Interviewer: What is the target?

Designer: A rhodanese-related sulfurtransferase from Sphingobacterium, possibly one domain of it.

Interviewer: And the site?

Designer: A patch of helix and loop mixing positively charged and hydrophobic side chains. All structures and outcomes here are computed, not measured.

Interviewer: The target sequence is MIQRLTFSEFKAQIAAEGVQLLDVRAAEEFASGTIVGAKLADVRRMDFKERINTMVDLQKPIYLFCHSGIRSLNAARMLESMGAVEIYDLNGGYVSWSQHIEADRTRI

The starting minibinder, our first working design, is MDLDRLERAVRAAAREIPSPDKAEDVMDEIFFVRRYAAQGDEKLLRDNLLHLFQQARKNHPELYEKYLREGYEEFRREYLQ

Backbone model:
């Protein structure tokens, strides 16, 4: 099951303990800023599937994001093909996340 | 389906997209199509080809007509009958 979540839904759900949160962007993007608690798993690498097998439990929920959505959609499809049962993707990616977080900080 | 020709058409379309982020999205679409073809994953290949054409037609309709319509007709004949 692949489901795309809004910022509010994604933020609330990843606050739980033991959440499996993956940043599927490039290492340079991750270094420039990521969601707290995210582990890097660059979906464009040829060894993505092998790395995932060491990083997550496919029988537990997996939360994904990328820059804007295409890479994380493909990560979700690959995870589903590997037997992952619950996959959540952040609608609008890190771009949406950072905009919402910044809006909260700069109180209107 | 001739993926080399498709990739050349996608690159041509992407060069005419002003937004670097949106051009990268289009290039990511063909990147994953090529990966699934190389892996022999026919389900992911078919689903991602469809997604590529649907997104291009939705988001870049003039470039779709100019560069991608012929590829889509080939895809339809071979995969959707």
């Amino acid at each position: 099951m692949i489901q795309r979540l809004t910022f509010s839904e994604f933020k609330a759900q990843i606050a739980a303990e033991g959440v499996q949160l993956l940043d599927v962007r490039a290492a340079e993007e991750f270094a420039s800023g990521t969601i707290v608690g995210a582990k890097l798993a660059d979906v464009r690498r040829m060894d993505f599937k092998e790395r995932i097998n060491t990083m997550v439990d496919l029988q537990k929920p997996i939360y994904l994001f990328c820059h804007s959505g295409i890479r994380s959609l493909n990560a979700a499809r690959m995870l589903e093909s590997m037997g992952a049962v619950e996959i959540y993707d952040l609608n609008g990616g890190y771009v949406s996340w950072s905009q919402h977080i910044e809006a909260d900080r700069t109180r209107i | 389906m001739d993926l080399d020709r498709l990739e050349r058409a996608v690159r041509a379309a992407a060069r005419e997209i002003p937004s670097p982020d949106k051009a990268e999205d289009v290039m990511d679409e063909i990147f994953f199509v090529r990966r699934y073809a190389a892996q022999g994953d026919e389900k992911l290949l078919r689903d991602n080809l469809l997604h590529l054409f649907q997104q291009a037609r939705k988001n870049h309709p003039e470039l779709y007509e100019k560069y991608l319509r012929e590829g889509y007709e080939e895809f339809r004949r071979e995969y959707l009958q």

What does Asp25Thr/Asp41Glu do?

Designer: In the binder's second helix, Asp25 hydrogen-bonds to target Ser68 and rests on Ile70; Asp41, in a loop, has no steady contact. Predicted binding is weaker. Thr25 keeps only Ile70, and a new salt bridge from Glu41 to target Lys49 brings no net benefit.

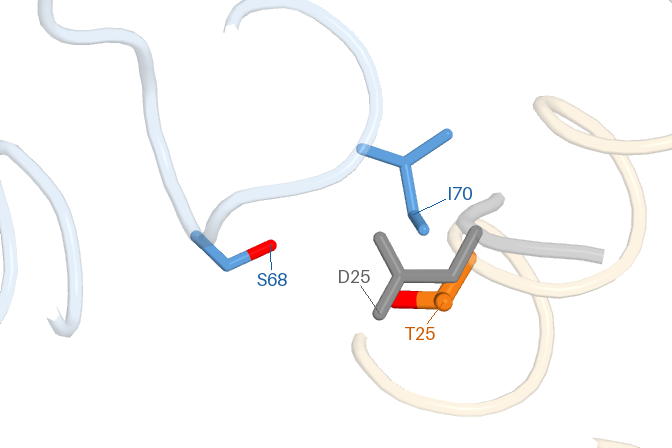
Asp25Thr beside Ser68 and Ile70, with the old side chain gray, the new one orange and target residues blue. Here and below, any dashes link polar atoms that lie close in one sampled model; the discussion ignores those that don't recur across predictions.

Interviewer: What about Phe31Tyr/Tyr36Leu?

Designer: On that helix, Phe31 lies against target Arg44, while Tyr36 hydrogen-bonds to Asn74 and touches Met78. The calculation disfavors the pair. Tyr31 adds a bond to Arg44's backbone, but binder Arg35 loses its own, and Leu36 loses both partners, which may be the greater cost.

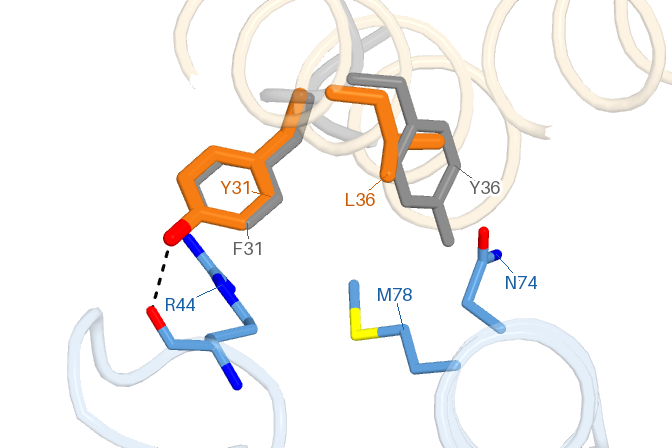
Phe31Tyr/Tyr36Leu with target Arg44, Asn74 and Met78.

Interviewer: And Leu44Ile?

Designer: The binder's Leu44, in its third helix, leans on target Arg77. The substitution is predicted to be harmful. Isoleucine branches nearer the backbone and only grazes Arg77, so shape probably matters as well as hydrophobicity.

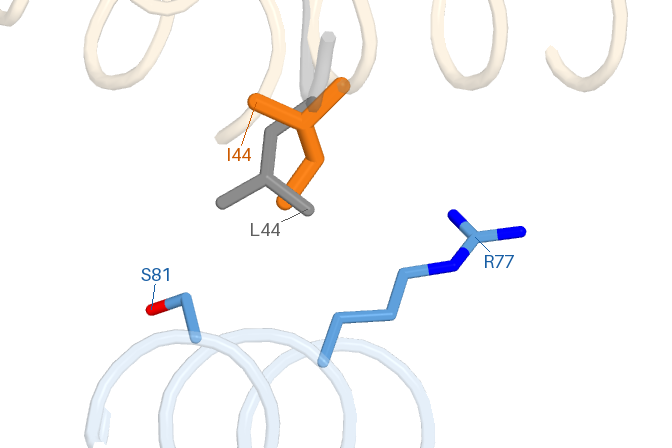
Leu44Ile near target Arg77 and Ser81.

Interviewer: How does Asp25Thr/Asn48Gln fare?

Designer: Asp25 contacts target Ser68 and Ile70; Asn48, in the third helix, hydrogen-bonds to Arg77. Predicted affinity is higher, and this becomes the working design. Thr25 again loses Ser68, but the longer Gln48 bonds to both Asn74 and Arg77. That reach may explain the gain, though neither substitution appears alone.

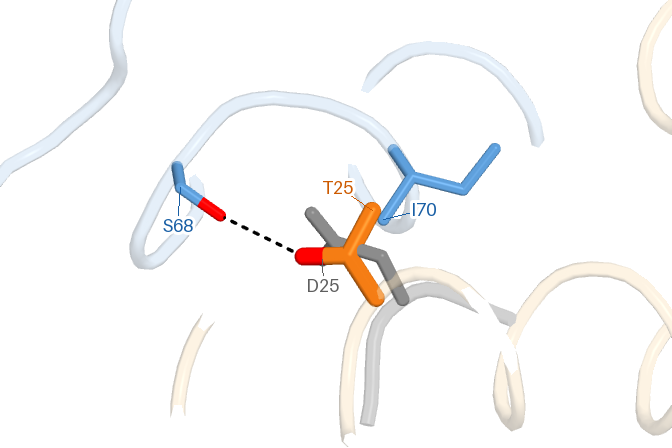
Asp25Thr with target Ser68 and Ile70.

Interviewer: What happens with Leu44Tyr?

Designer: It replaces the leucine against target Arg77, giving a poorer predicted binder. Tyrosine keeps that contact and hydrogen-bonds to Glu80, but binder Thr25 leaves Ile70 and Tyr36 leaves Met78. The ring may shift how the binder sits.

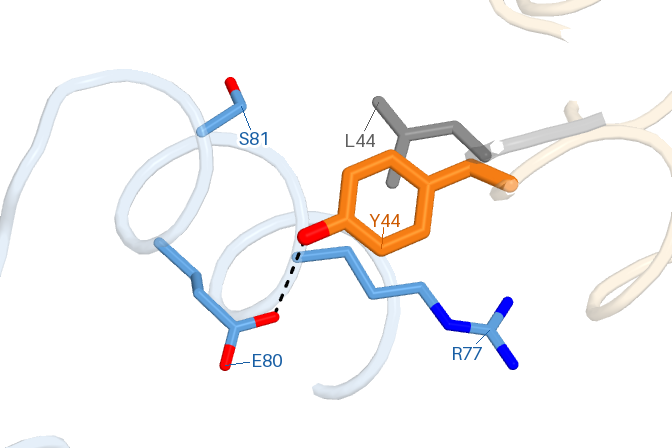
Leu44Tyr among target Arg77, Glu80 and Ser81.

Interviewer: And Arg35Phe?

Designer: Arg35, in the second helix, bonds to the backbone of target Val43 and Arg44 and touches Met46. Predicted binding is about unchanged, so the arginine stays. Phenylalanine nestles against Met46 and Met78, perhaps offsetting the lost bonds with hydrophobic contact.

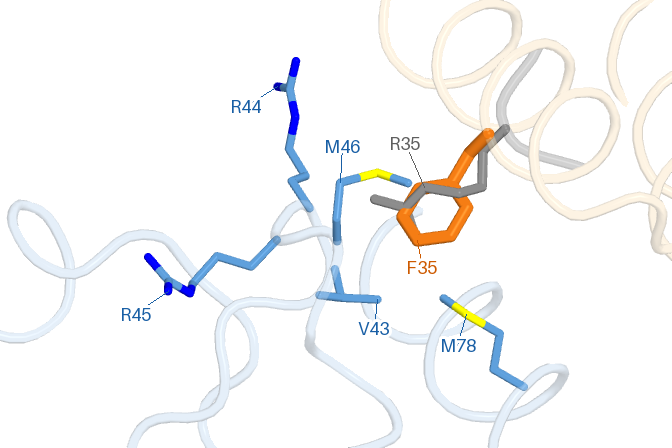
Arg35Phe with target Val43, Arg44, Met46 and Met78.

Interviewer: What about Phe31Glu/His51Gln?

Designer: Phe31 covers target Arg44, and His51, in the third helix, meets Leu73. The calculation strongly disfavors this mutant. Glu31 finds no steady partner despite its charge, and Gln51 trades Leu73 for a bond to Arg77. Losing both rings' packing is a plausible cause.

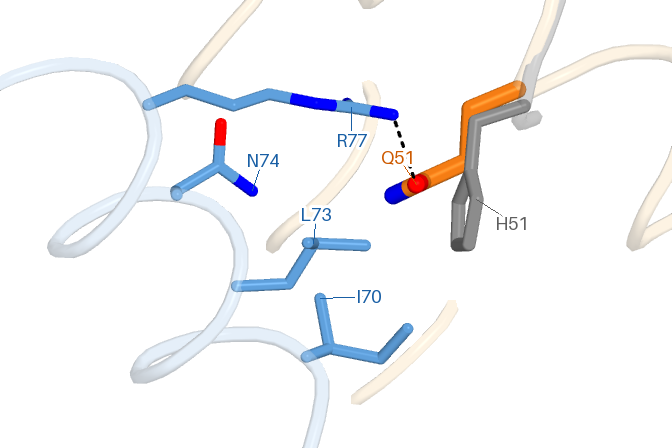
His51Gln near target Leu73 and Arg77.

Interviewer: And Asp21Glu/Leu44Glu?

Designer: Asp21, in the second helix, hydrogen-bonds to target His67; Leu44 sits against Arg77. Predicted affinity is much lower. Glu21 scarcely reaches His67, and Glu44 makes no lasting contact. A neighboring arginine evidently doesn't guarantee a salt bridge.

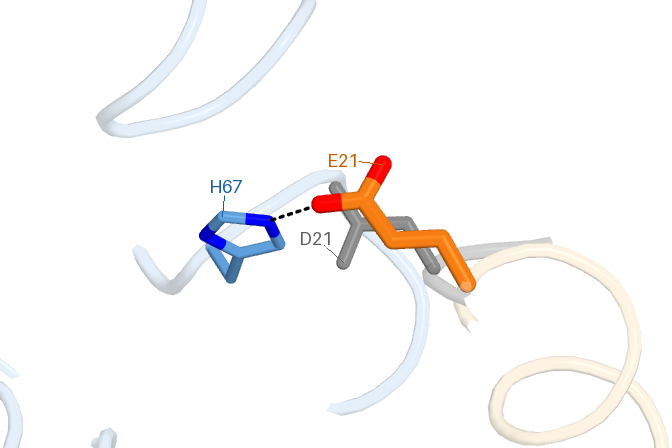
Asp21Glu beside target His67.

Interviewer: How about Asp21Gln/Arg35Met?

Designer: Asp21 holds target His67, while Arg35 contacts the Val43 and Arg44 backbone and Met46. Together the substitutions are predicted to be harmless, without a gain, so neither is kept. Gln21 only brushes His67, while Met35 lies against Arg44, Met46 and Met78. A loss and a gain may cancel.

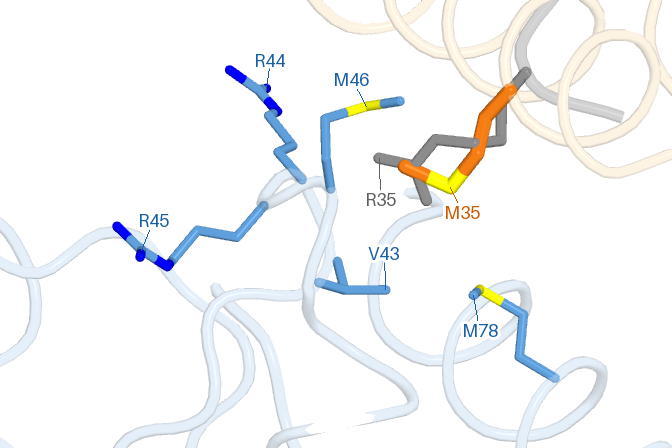
Arg35Met with target Arg44, Met46 and Met78.

Interviewer: What does Ser19Asp do?

Designer: Ser19 sits in a binder loop without steady target contact. The substitution is predicted to be helpful and joins the working design. Aspartate has no partner either, so contacts don't explain this. Its charge might suit the arginine-rich site from a distance.

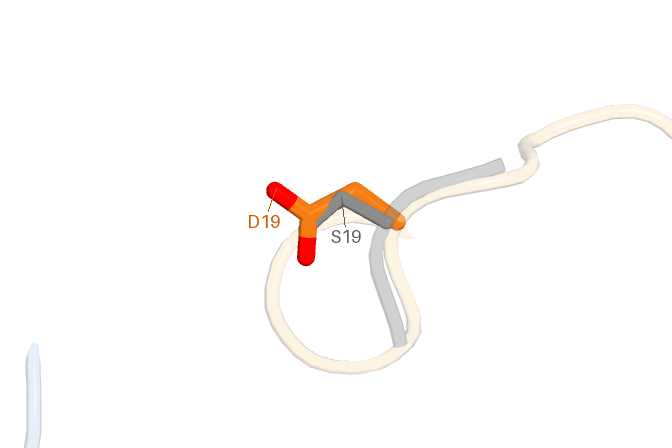
Ser19Asp, with no target residue close enough to draw.

Interviewer: And Gln48Ser?

Designer: Gln48 hydrogen-bonds to target Asn74 and Arg77. Predicted binding is far weaker. Serine hardly reaches Arg77, and binder Glu24 loses a salt bridge to target Arg44. Position 48 seems to need length as well as polarity.

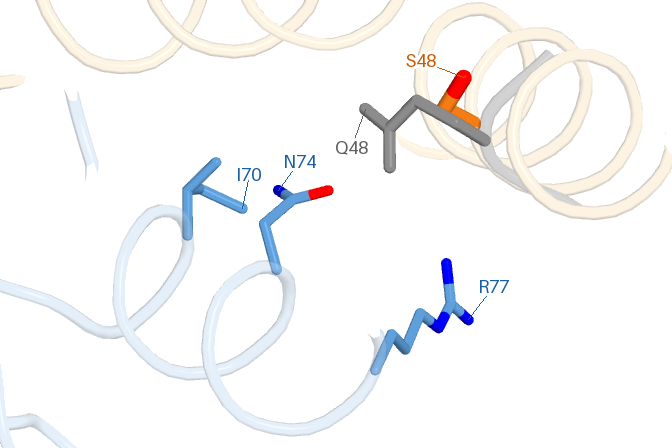
Gln48Ser near target Ile70, Asn74 and Arg77.

Interviewer: What about Asp28Gly/Leu44Lys?

Designer: Asp28, in the second helix, forms a salt bridge with target Arg44 and touches Ile70; Leu44 meets Arg77. This is a much poorer predicted binder, with no reliable placement on the target. Glycine removes a charge and may loosen the helix, while lysine could repel Arg77.

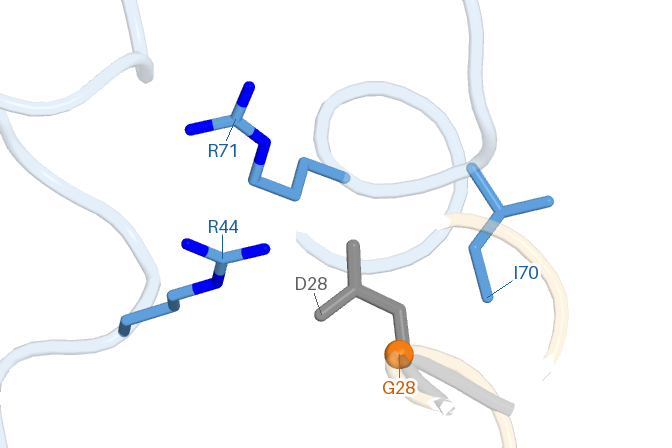
Asp28Gly, overlaid on the earlier design's pose, with target Arg44, Ile70 and Arg71.

Interviewer: And Thr25Asp/Arg35Ala?

Designer: Thr25 now touches target Gly69, and Arg35 bonds to the backbone of Arg44 and Arg45. Predicted affinity is lower. Asp25 regains Ser68 and Ile70, but Ala35 contacts nothing steadily. Unlike phenylalanine or methionine, it probably offers too little to replace arginine's bonds.

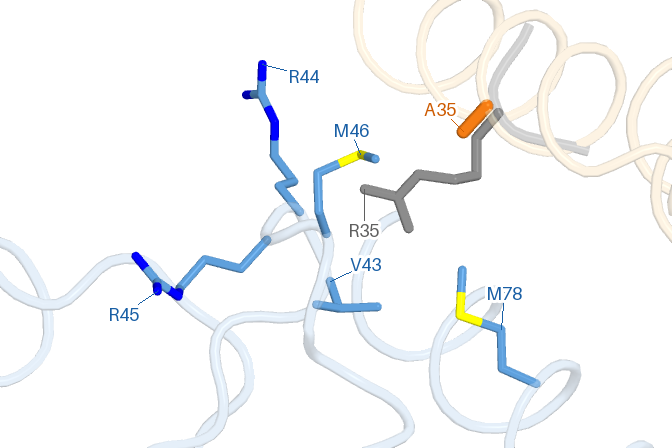
Arg35Ala with target Arg44, Arg45, Met46 and Met78.

Interviewer: How does Ala9Gly/Arg35Met fare?

Designer: Ala9, in the first helix, has no steady target contact; Arg35 holds the backbone of target Arg44 and Arg45. The calculation favors this mutant, making it the working design. Met35 settles against Arg44, Met46 and Met78, and binder Gln39 gains a bond to Met46's backbone. That packing is the likelier reason, though Gly9 could contribute without touching the target.

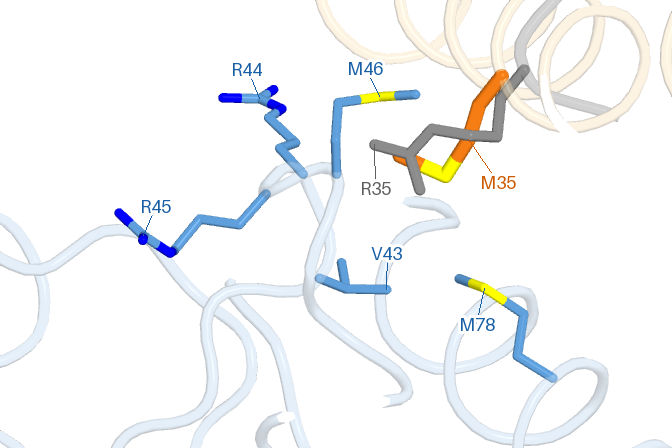
Arg35Met among target Val43, Arg44, Met46 and Met78.

Interviewer: What about Asp21Asn/Phe32Met?

Designer: Asp21 bonds to target His67, and Phe32, in the second helix, fits against Val43, Arg71 and Asn74. The pair is predicted to be very harmful, leaving the binder's position uncertain. Flexible methionine may fill the ring's space poorly, but losing aspartate's charge could also matter.

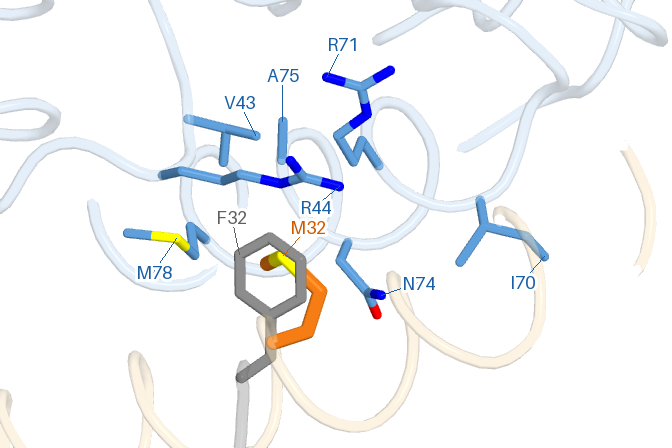
Phe32Met with target Val43, Arg71 and Asn74.

Interviewer: And Glu24Trp/Phe32Ile?

Designer: Glu24, also in the second helix, pairs with target Arg44; Phe32 meets Val43, Arg71 and Asn74. Predicted binding is much weaker, and no dependable arrangement emerges. Removing a salt bridge and the aromatic ring at 32 could each be responsible.

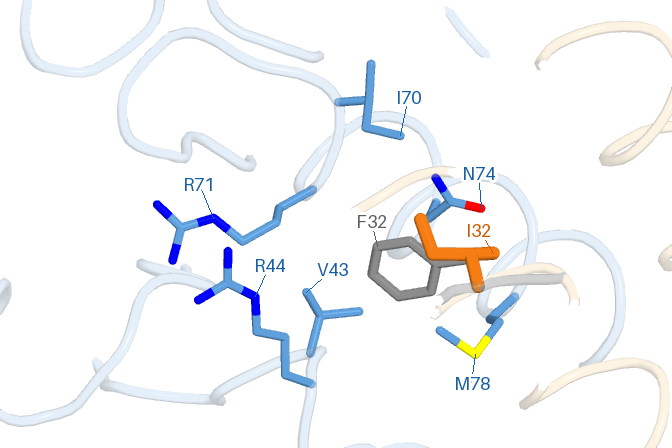
Phe32Ile, overlaid on the earlier design's pose, with target Val43, Arg71 and Asn74.

Interviewer: What happens with Asp28Tyr/His51Asp?

Designer: Asp28 engages target Arg44 and Ile70, and His51 rests on Leu73. Predicted affinity is far lower. Tyr28 contacts Ile70 and Arg71, and Asp51 forms a salt bridge with Arg77. However, both salt bridges to Arg44 vanish, along with binder Asp21's bond to His67, likely outweighing those additions.

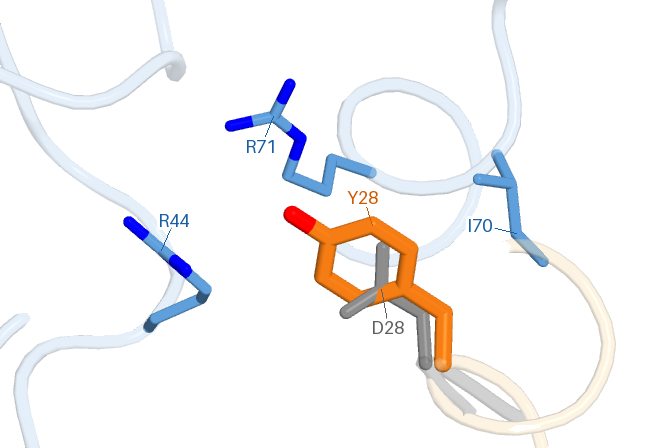
Asp28Tyr with target Arg44, Ile70 and Arg71.

Interviewer: And Asp21Ile?

Designer: It replaces the hydrogen-bond partner of target His67, and the calculation strongly disfavors it. Isoleucine merely skims Ser68, and binder Glu24 loses target Arg44. Since glutamine was tolerated alongside Met35, a branched hydrophobic group may cost more here than losing the bond alone.

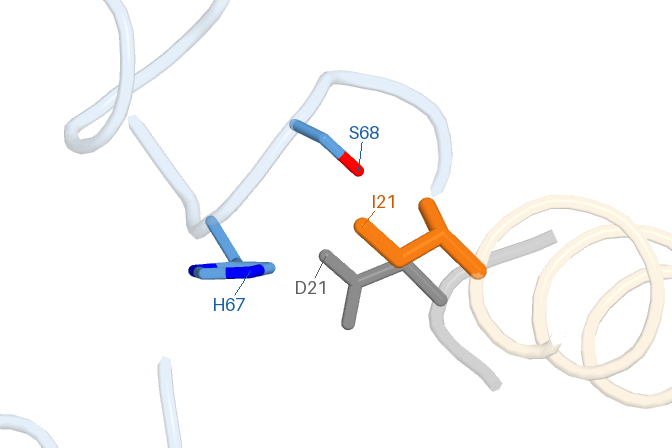
Asp21Ile near target His67 and Ser68.

Interviewer: Which design comes out best?

Designer: The one carrying Ala9Gly/Ser19Asp/Asp25Thr/Arg35Met/Asn48Gln, a far better predicted binder than the start, with a confidently modelled interface.

Its sequence is MDLDRLERGVRAAAREIPDPDKAETVMDEIFFVRMYAAQGDEKLLRDQLLHLFQQARKNHPELYEKYLREGYEEFRREYLQ

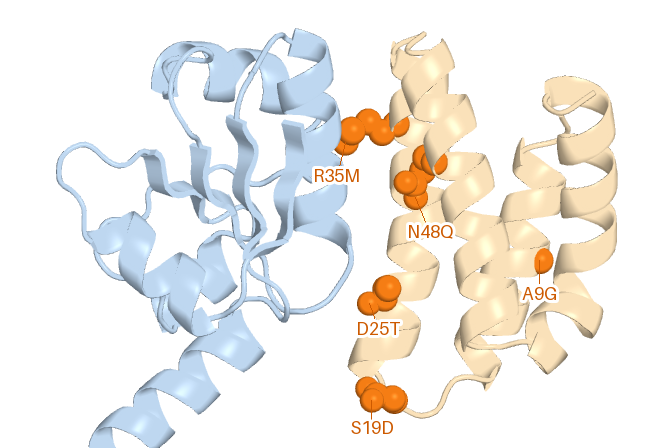
The final complex, with the target pale blue, the binder pale orange and side chains differing from the start as orange spheres.

Interviewer: So what does this target want?

Designer: The predictions favor a second helix combining acids with hydrophobic packing. Binder Asp21 bonds to target His67, while Glu24 and Asp28 pair with Arg44. Phe31 covers that arginine, Phe32 fits against Val43, Arg71 and Asn74, and Tyr36 reaches Asn74 and Met78. Position 35 suits a sizable side chain such as methionine, against Met46 and Met78. Most of this evidence comes from paired substitutions, so individual contributions are uncertain.

In the third helix, they favor leucine at 44 against target Arg77, keeping His51 against Leu73, and a long polar glutamine at 48, although its bonds aren't steady in the final model. Away from the contacts, they prefer aspartate at 19.

They argue against isoleucine at 21, isoleucine or tyrosine at 44, serine at 48, and trading established packing for charges that merely look complementary.